Tuning a nanobody against a BppU N-terminal domain-containing protein

The starting design is a nanobody (VHH) that lays its CDR3 loop along a strand of its target, a BppU N-terminal domain-containing protein.

Target sequence: MDSLRYVIGERKYVRLFVYSYKNEPFYVRAAEYELLNPAGEIETSGTCDVTAVENGTNILVLVEPKLEGTYTLKIDYDIGEEHLKKSVEIEVVADD

Starting nanobody: QVKLEESGGGLVQAGGSLRLSCAASERLFSSYYVAWFRQAPGAEREFVAVISWSGGSTYYADSVKGRFTISRDNAKVTVYLQMNNLKREDTAVYFCAVFEADDKGFLFENDGYWGQGTQVTVSS

Predicted starting complex, target first:
């Protein structure tokens, strides 16, 4: 599993695409995020942008990390009666 | 890290067939899933088909159901995508990806180990 890579100073979307491959209807709702910096402190938080498309759902978070190091993006979301969680690592490197 | 090598792409006329292969660099565990995705120019990457490594359970996107067949060869550590009755809409770069587990029937794109892709072009 690869982590996402940013260069310090970048501002770009993290896109998590969710495929429901068993051909069952689903709807992602109440998607919220916390972006934790390398010290484990919340740098930003908010509601994710959620867009349904033909073969799945985009969960988008615009991320502009302020520090170099390993960030953790935590996403909480609902599908049906289930409350689900996803964590994504983001490696932020120096601008050479 | 699992490395994947796709092959079998090319130019084919509408109505024709191609078989894609995805060879893995090391053994895959029974809990793993192997999927094919595709991306047309200017479009989002989309799911095509998935097979569980353990028992050959398969699932297909509605747009390819009945035309495409995913299969595996355990001894060669290879997954195949047989594509029949190809249409111009099937033109895309096809990627294989390995997922170490699914999230209760969901695959998150960023959890996958992705191949480099192979071009499929369907002419009229």
């Amino acid at each position: 599993m690869d982590s996402l890579r940013y260069v310090i100073g970048e501002r770009k979307y993290v896109r998590l695409f969710v495929y429901s491959y068993k051909n069952e209807p689903f709807y992602v709702r109440a998607a919220e995020y916390e972006l934790l910096n390398p010290a484990g402190e919340i740098e930003t938080s908010g509601t994710c942008d959620v867009t349904a498309v033909e073969n799945g759902t985009n969960i988008l978070v615009l991320v502009e990390p302020k520090l170099e190091g390993t960030y953790t993006l935590k996403i909480d979301y609902d599908i049906g009666e289930e409350h689900l969680k996803k964590s994504v690592e983001i490696e932020v490197v120096a601008d050479d | 890290q699992v490395k994947l090598e796709e092959s079998g792409g090319g130019l084919v006329q509408a109505g024709g067939s191609l078989r894609l292969s995805c060879a893995a660099s090391e053994r895959l565990f029974s809990s793993y899933y192997v999927a094919w995705f595709r991306q047309a120019p200017g479009a989002e990457r989309e799911f095509v088909a998935v097979i569980s490594w353990s028992g050959g359970s398969t699932y297909y996107a509605d747009s390819v159901k009945g035309r495409f067949t995913i299969s595996r060869d355990n001894a060669k550590v290879t997954v195949y995508l047989q594509m029949n009755n190809l249409k111009r809409e099937d033109t895309a770069v096809y990627f294989c990806a390995v997922f170490e587990a699914d999230d209760k029937g969901f695959l998150f794109e960023n959890d996958g180990y992705w191949g480099q892709g192979t071009q499929v072009t369907v002419s009229s």

All structures and binding changes here are computed from predicted interfaces, not measured. Residues are numbered sequentially along each chain, without an antibody numbering scheme.

The binder's Gly105, Leu107 and Glu109 form backbone hydrogen bonds with target Tyr21, Tyr19 and Phe17, respectively. Binder Phe106 and Phe108 cover a largely hydrophobic surface around target Val18, while Phe47, Val50 and Tyr59 gather around target Tyr21. Salt bridges link binder Glu44 and Glu109 to target Arg15, and binder Asp111 to target Lys86. This design is the first baseline, and a mutant replaces the baseline only by outperforming it.

1. Y59W/D102Y/F108R is predicted to impair binding. The mutant has no reliable pose, so its contacts are unknown. Binder Phe108 normally rests against target Leu16, Val18, Tyr77 and Lys86. Arginine plausibly suits neither the greasy surface nor the nearby lysine, though the other changes may contribute.

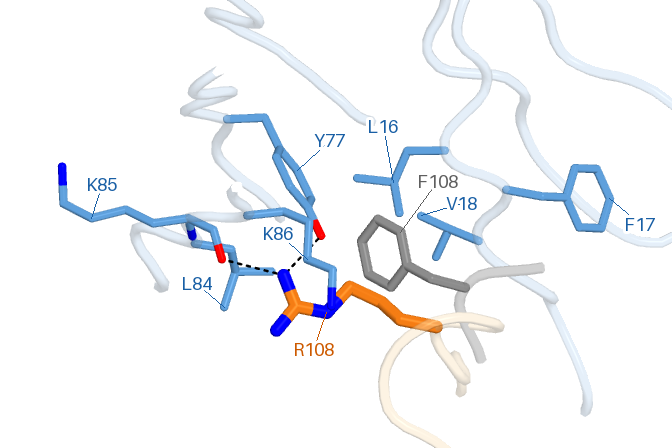
F108R, with the old side chain in gray, the new one in orange and target residues including Leu16, Val18, Tyr77 and Lys86 in blue. In every panel, a dashed line is a polar contact in that particular model; the description keeps to bonds found in a majority of the models.

2. With V50Y/D103P/Y113D, predicted affinity decreases. In the baseline, Val50 touches target Tyr21, and Tyr113 hydrogen-bonds to the backbone of target Met1. A bulky tyrosine could crowd the first site and proline could constrain CDR3, but no dependable pose emerges to check either idea.

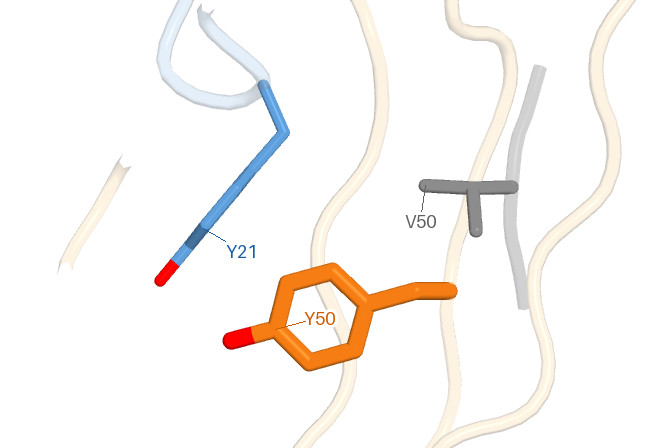
V50Y beside target Tyr21.

3. D102Y/N110D/Y113N underperforms in silico. Binder Asn110 lies against target Leu16, where a charged aspartate may be costly to bury, and the shorter Asn113 may not reach target Met1. Both explanations are tentative, since the mutant cannot be placed with confidence.

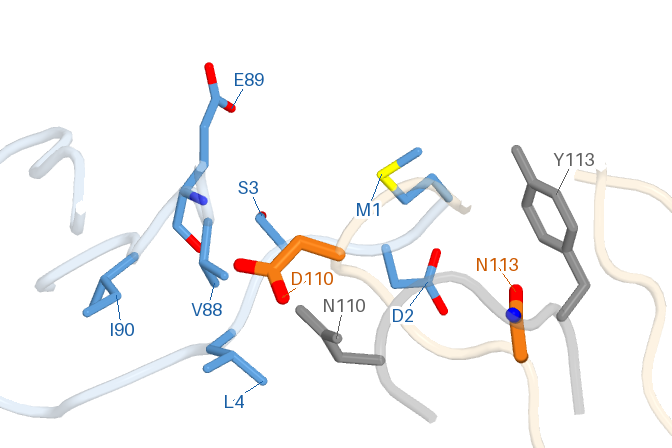
N110D and Y113N laid onto the baseline pose, with target Met1, Asp2, Leu4 and Val88.

4. K104D alone is predicted to weaken binding. Binder Lys104 only grazes target Glu82, but aspartate reverses the charge near that acidic residue. Repulsion is a reasonable inference, although the mutant's pose is uncertain.

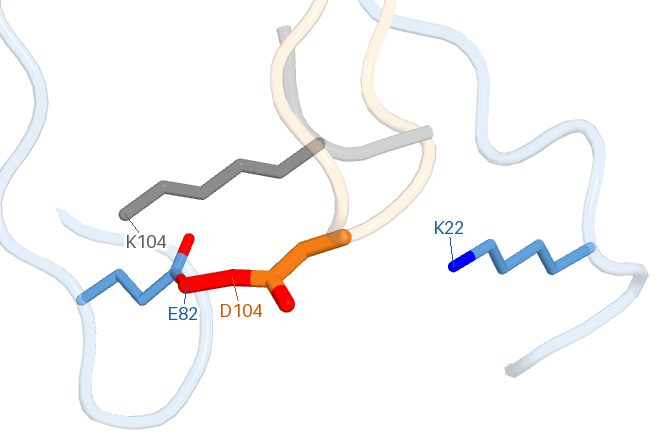
K104D with target Lys22 and Glu82.

5. V50L/F108I/D111E leaves predicted affinity about the same. Binder Leu50 still meets target Tyr21, but Ile108 merely brushes the surface that phenylalanine covered, and Glu111 gives up the salt bridge to target Lys86. A new backbone hydrogen bond between binder Asn110 and that lysine may partly compensate. The baseline stays.

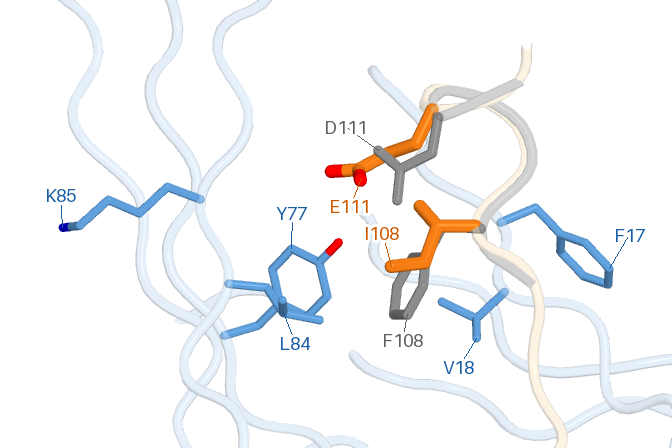
F108I and D111E, with the old binder laid onto the new pose, near target Phe17, Val18, Tyr77, Leu84 and Lys85.

6. Predicted affinity decreases for D103T/F108L/Y113N. Binder Asp103 has no steady partner to lose, whereas the other changes remove the ring over target Leu16 and Val18 and the hydroxyl near target Met1. Without a trustworthy pose, the cause remains open.

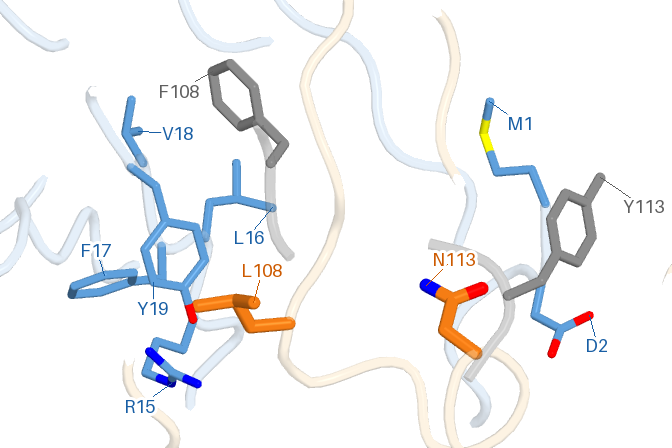
F108L and Y113N laid onto the baseline pose, with target Met1, Leu16, Phe17 and Val18.

7. Y59W/D103L/F108Y is predicted to impair binding. Tyrosine keeps the ring at binder position 108 but brings a hydroxyl to a mostly nonpolar site. Tryptophan enlarges the side chain that meets target Tyr21 and Lys22. Either could fit poorly, but the modelled complex is too uncertain to tell.

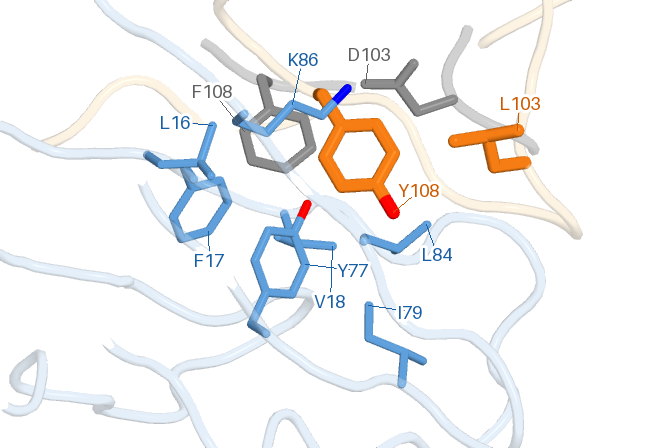
F108Y and D103L with target Leu16, Val18, Tyr77, Ile79 and Lys86.

8. S52K/F106R/L107M is predicted to improve binding. Binder Arg106 keeps phenylalanine's contacts with target Phe26 and Ile79 and adds a salt bridge to target Glu82. Arginine seems suited to this spot, with a hydrocarbon stem for packing and a charged tip for pairing. Binder Met107 preserves the backbone bond to target Tyr19, while Lys52 finds no steady partner. Contacts also change elsewhere, so the credit cannot be assigned. All three changes enter the baseline.

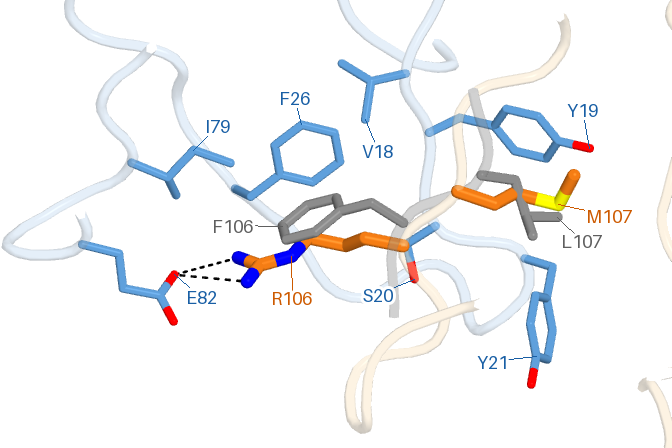
F106R and L107M with target Tyr19, Tyr21, Phe26, Ile79 and Glu82.

9. With Y33L/G55S/N110M, predicted affinity increases greatly. Binder Asn110 touched target Leu16 and hydrogen-bonded to the target backbone. Methionine trades those bonds for packing against target Val14, Leu16, Ile75 and Val88, a hydrophobic patch that should suit its flexible, nonpolar chain. Binder Leu33 settles against target Tyr21, which tyrosine only skimmed, and Ser55 makes no lasting contact. The pose shifts too, bringing binder Phe37 and Phe99 onto target Phe17. Better nonpolar burial is the likely reason for the gain, and all three changes carry forward.

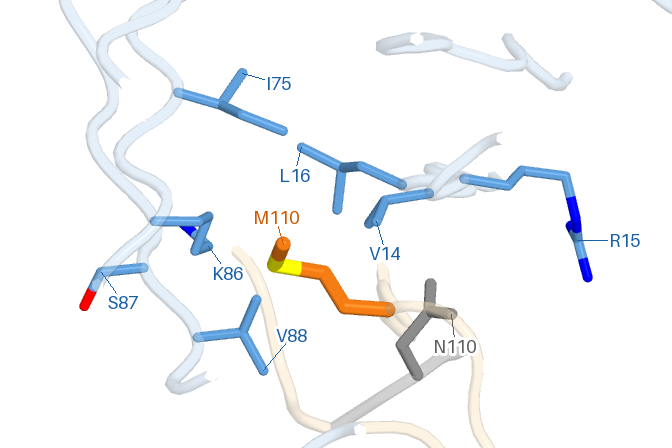
N110M with target Val14, Leu16, Ile75 and Val88.

10. K52V/K104Y/E109V underperforms the new baseline in silico by a wide margin. Binder Val109 keeps the backbone bond to target Phe17 but cannot pair with target Arg15, and Tyr104 touches target Glu82 without lysine's salt bridge. Binder Val52 hardly reaches target Tyr21. The lost charge pairs may matter, even though binder Glu44 picks up target Arg15 in the shifted pose.

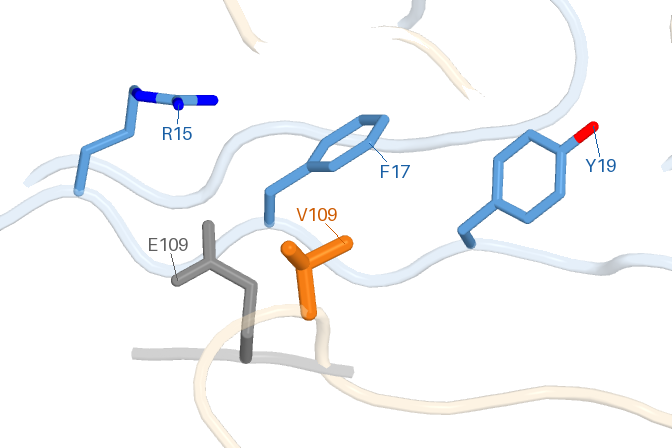
E109V with target Arg15, Phe17 and Tyr19.

11. V50I/Y59N/F108I is predicted to weaken binding substantially. Binder Ile50 still meets target Tyr21, but Asn59 loses target Lys22, and Ile108 exchanges target Val18 for Tyr77. As the pose shifts, binder Phe37 and Phe99 leave target Phe17, and Asp102 loses its salt bridge to target Lys86. F108I was also part of the neutral fifth mutant, so any cost it carries may depend on its surroundings.

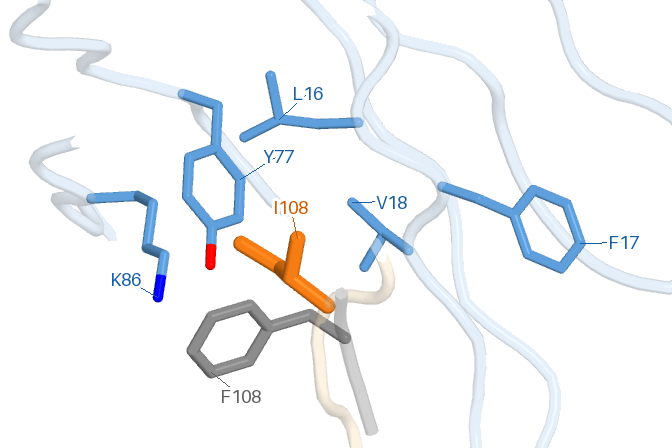
F108I with target Leu16, Val18, Tyr77 and Lys86.

12. L33R sharply decreases predicted affinity. Leucine sat against target Tyr21, and arginine scarcely touches it. The effect spreads: binder Phe37 and Phe99 come off target Phe17, and the salt bridge from binder Asp102 to target Lys86 disappears. This single change suggests that a compact, nonpolar side chain here helps seat the wider interface.

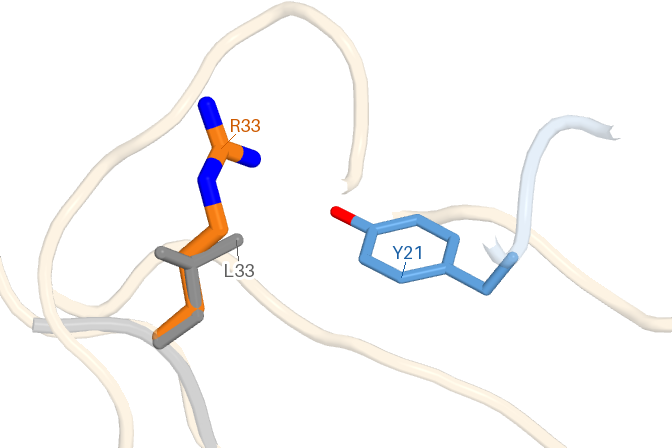
L33R beside target Tyr21, with the old binder laid onto the new pose.

13. D102E is predicted to strengthen binding. Glutamate retains aspartate's salt bridge to target Lys86 and adds a hydrogen bond to target Tyr77, probably because its extra methylene provides the reach. The gain comes despite the loss of the salt bridge between binder Lys104 and target Glu82. Glu102 joins the baseline.

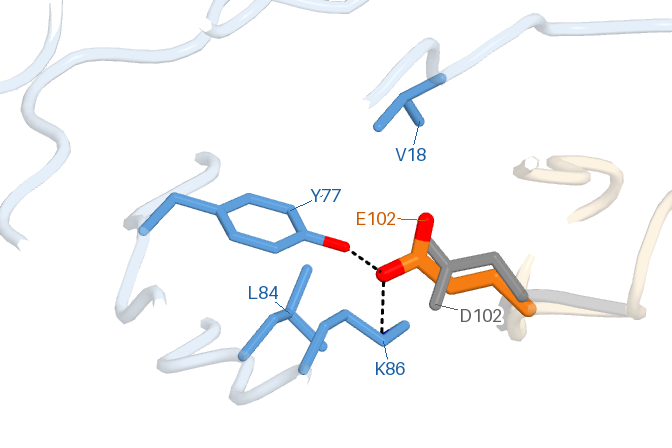
D102E with target Val18, Tyr77, Leu84 and Lys86.

14. For E102D/M107N/E109P, predicted affinity decreases steeply. No convincing pose is found, but chemistry offers clues. Proline lacks both the amide hydrogen for backbone pairing with target Phe17 and the charge for target Arg15. Asparagine puts a polar group where methionine lay against target Tyr19 and Tyr21, and E102D reverses the previous gain.

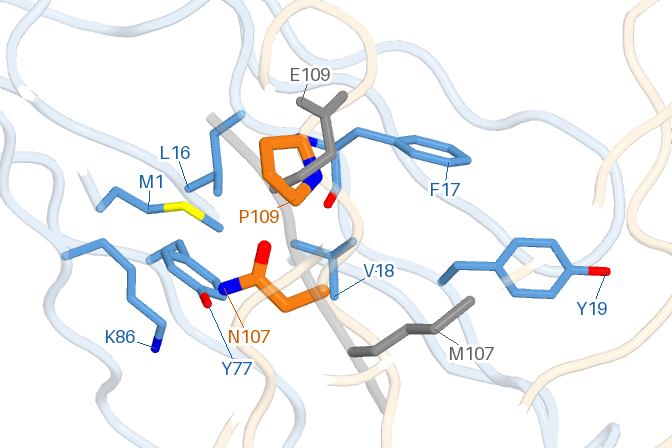
M107N and E109P laid onto the baseline pose, with target Leu16, Phe17, Val18 and Tyr19.

15. K52S/E102D/M107F is predicted to impair binding severely. In a shifted pose, binder Asp102 holds neither target Tyr77 nor Lys86. Binder Phe107 keeps its backbone bond and packing with target Tyr19 but loses target Tyr21, as does binder Phe47. Position 52 makes only glancing contact before and after, so the other two changes are the likelier causes.

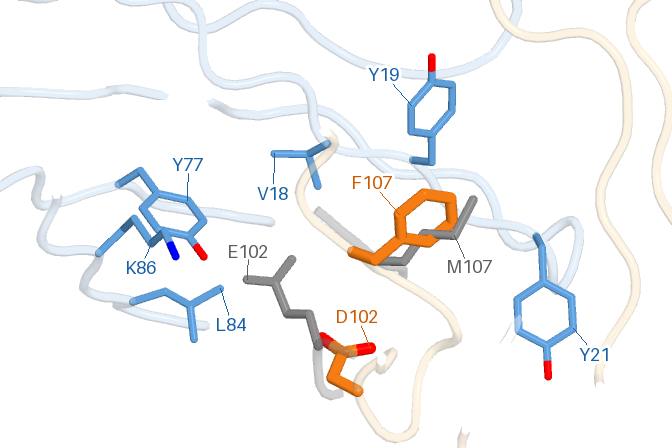
M107F and E102D with target Tyr19, Tyr21, Tyr77 and Lys86.

16. K52N/Y59E/F108L markedly underperforms in silico. The direct contacts explain little: binder Glu59 and Leu108 keep their predecessors' partners, and position 52 loses only a faint touch on target Tyr21. The cost may be indirect, since binder Met110 loses target Ile75, Asp111 loses target Val14, and Glu100 takes over from Glu102 in pairing with target Lys86.

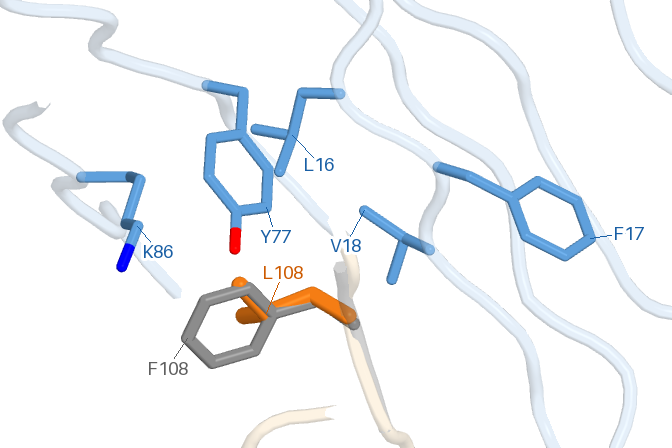
F108L with target Leu16, Val18, Tyr77 and Lys86.

The best design is mutant 13, which carries Y33L/S52K/G55S/D102E/F106R/L107M/N110M. It far outperforms the starting nanobody in silico, and its interface is predicted with confidence.

Final nanobody: QVKLEESGGGLVQAGGSLRLSCAASERLFSSYLVAWFRQAPGAEREFVAVIKWSSGSTYYADSVKGRFTISRDNAKVTVYLQMNNLKREDTAVYFCAVFEAEDKGRMFEMDGYWGQGTQVTVSS

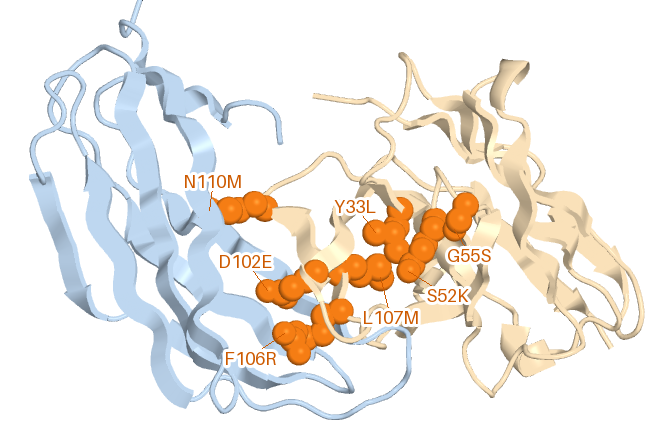
The whole final complex, with the target in pale blue, the binder in pale orange and the side chains that differ from the start as orange spheres.

For this target, the predictions favor a CDR3 that pairs backbone to backbone along the stretch from target Arg15 to Tyr21, using binder positions 105, 107, 109 and 111. Nonpolar side chains flank that pairing: Met107 on target Tyr19 and Tyr21, Phe108 on target Leu16 and Val18, and Met110 reaching target Val14, Ile75 and Val88. Outside CDR3, binder Leu33, Phe47, Val50 and Tyr59 surround target Tyr21.

Around this core, the predictions favor complementary charges with enough reach: binder Glu102 for target Lys86 and the Tyr77 hydroxyl, Arg106 for target Glu82, and Glu109 for target Arg15.

The clearest things to avoid, each tested alone, are arginine at binder position 33, aspartate at 104, and aspartate in place of glutamate at 102. Replacing binder Tyr59, Phe108 or Glu109 never gives a predicted gain either, though those changes always come with others, so the case for keeping each is less direct.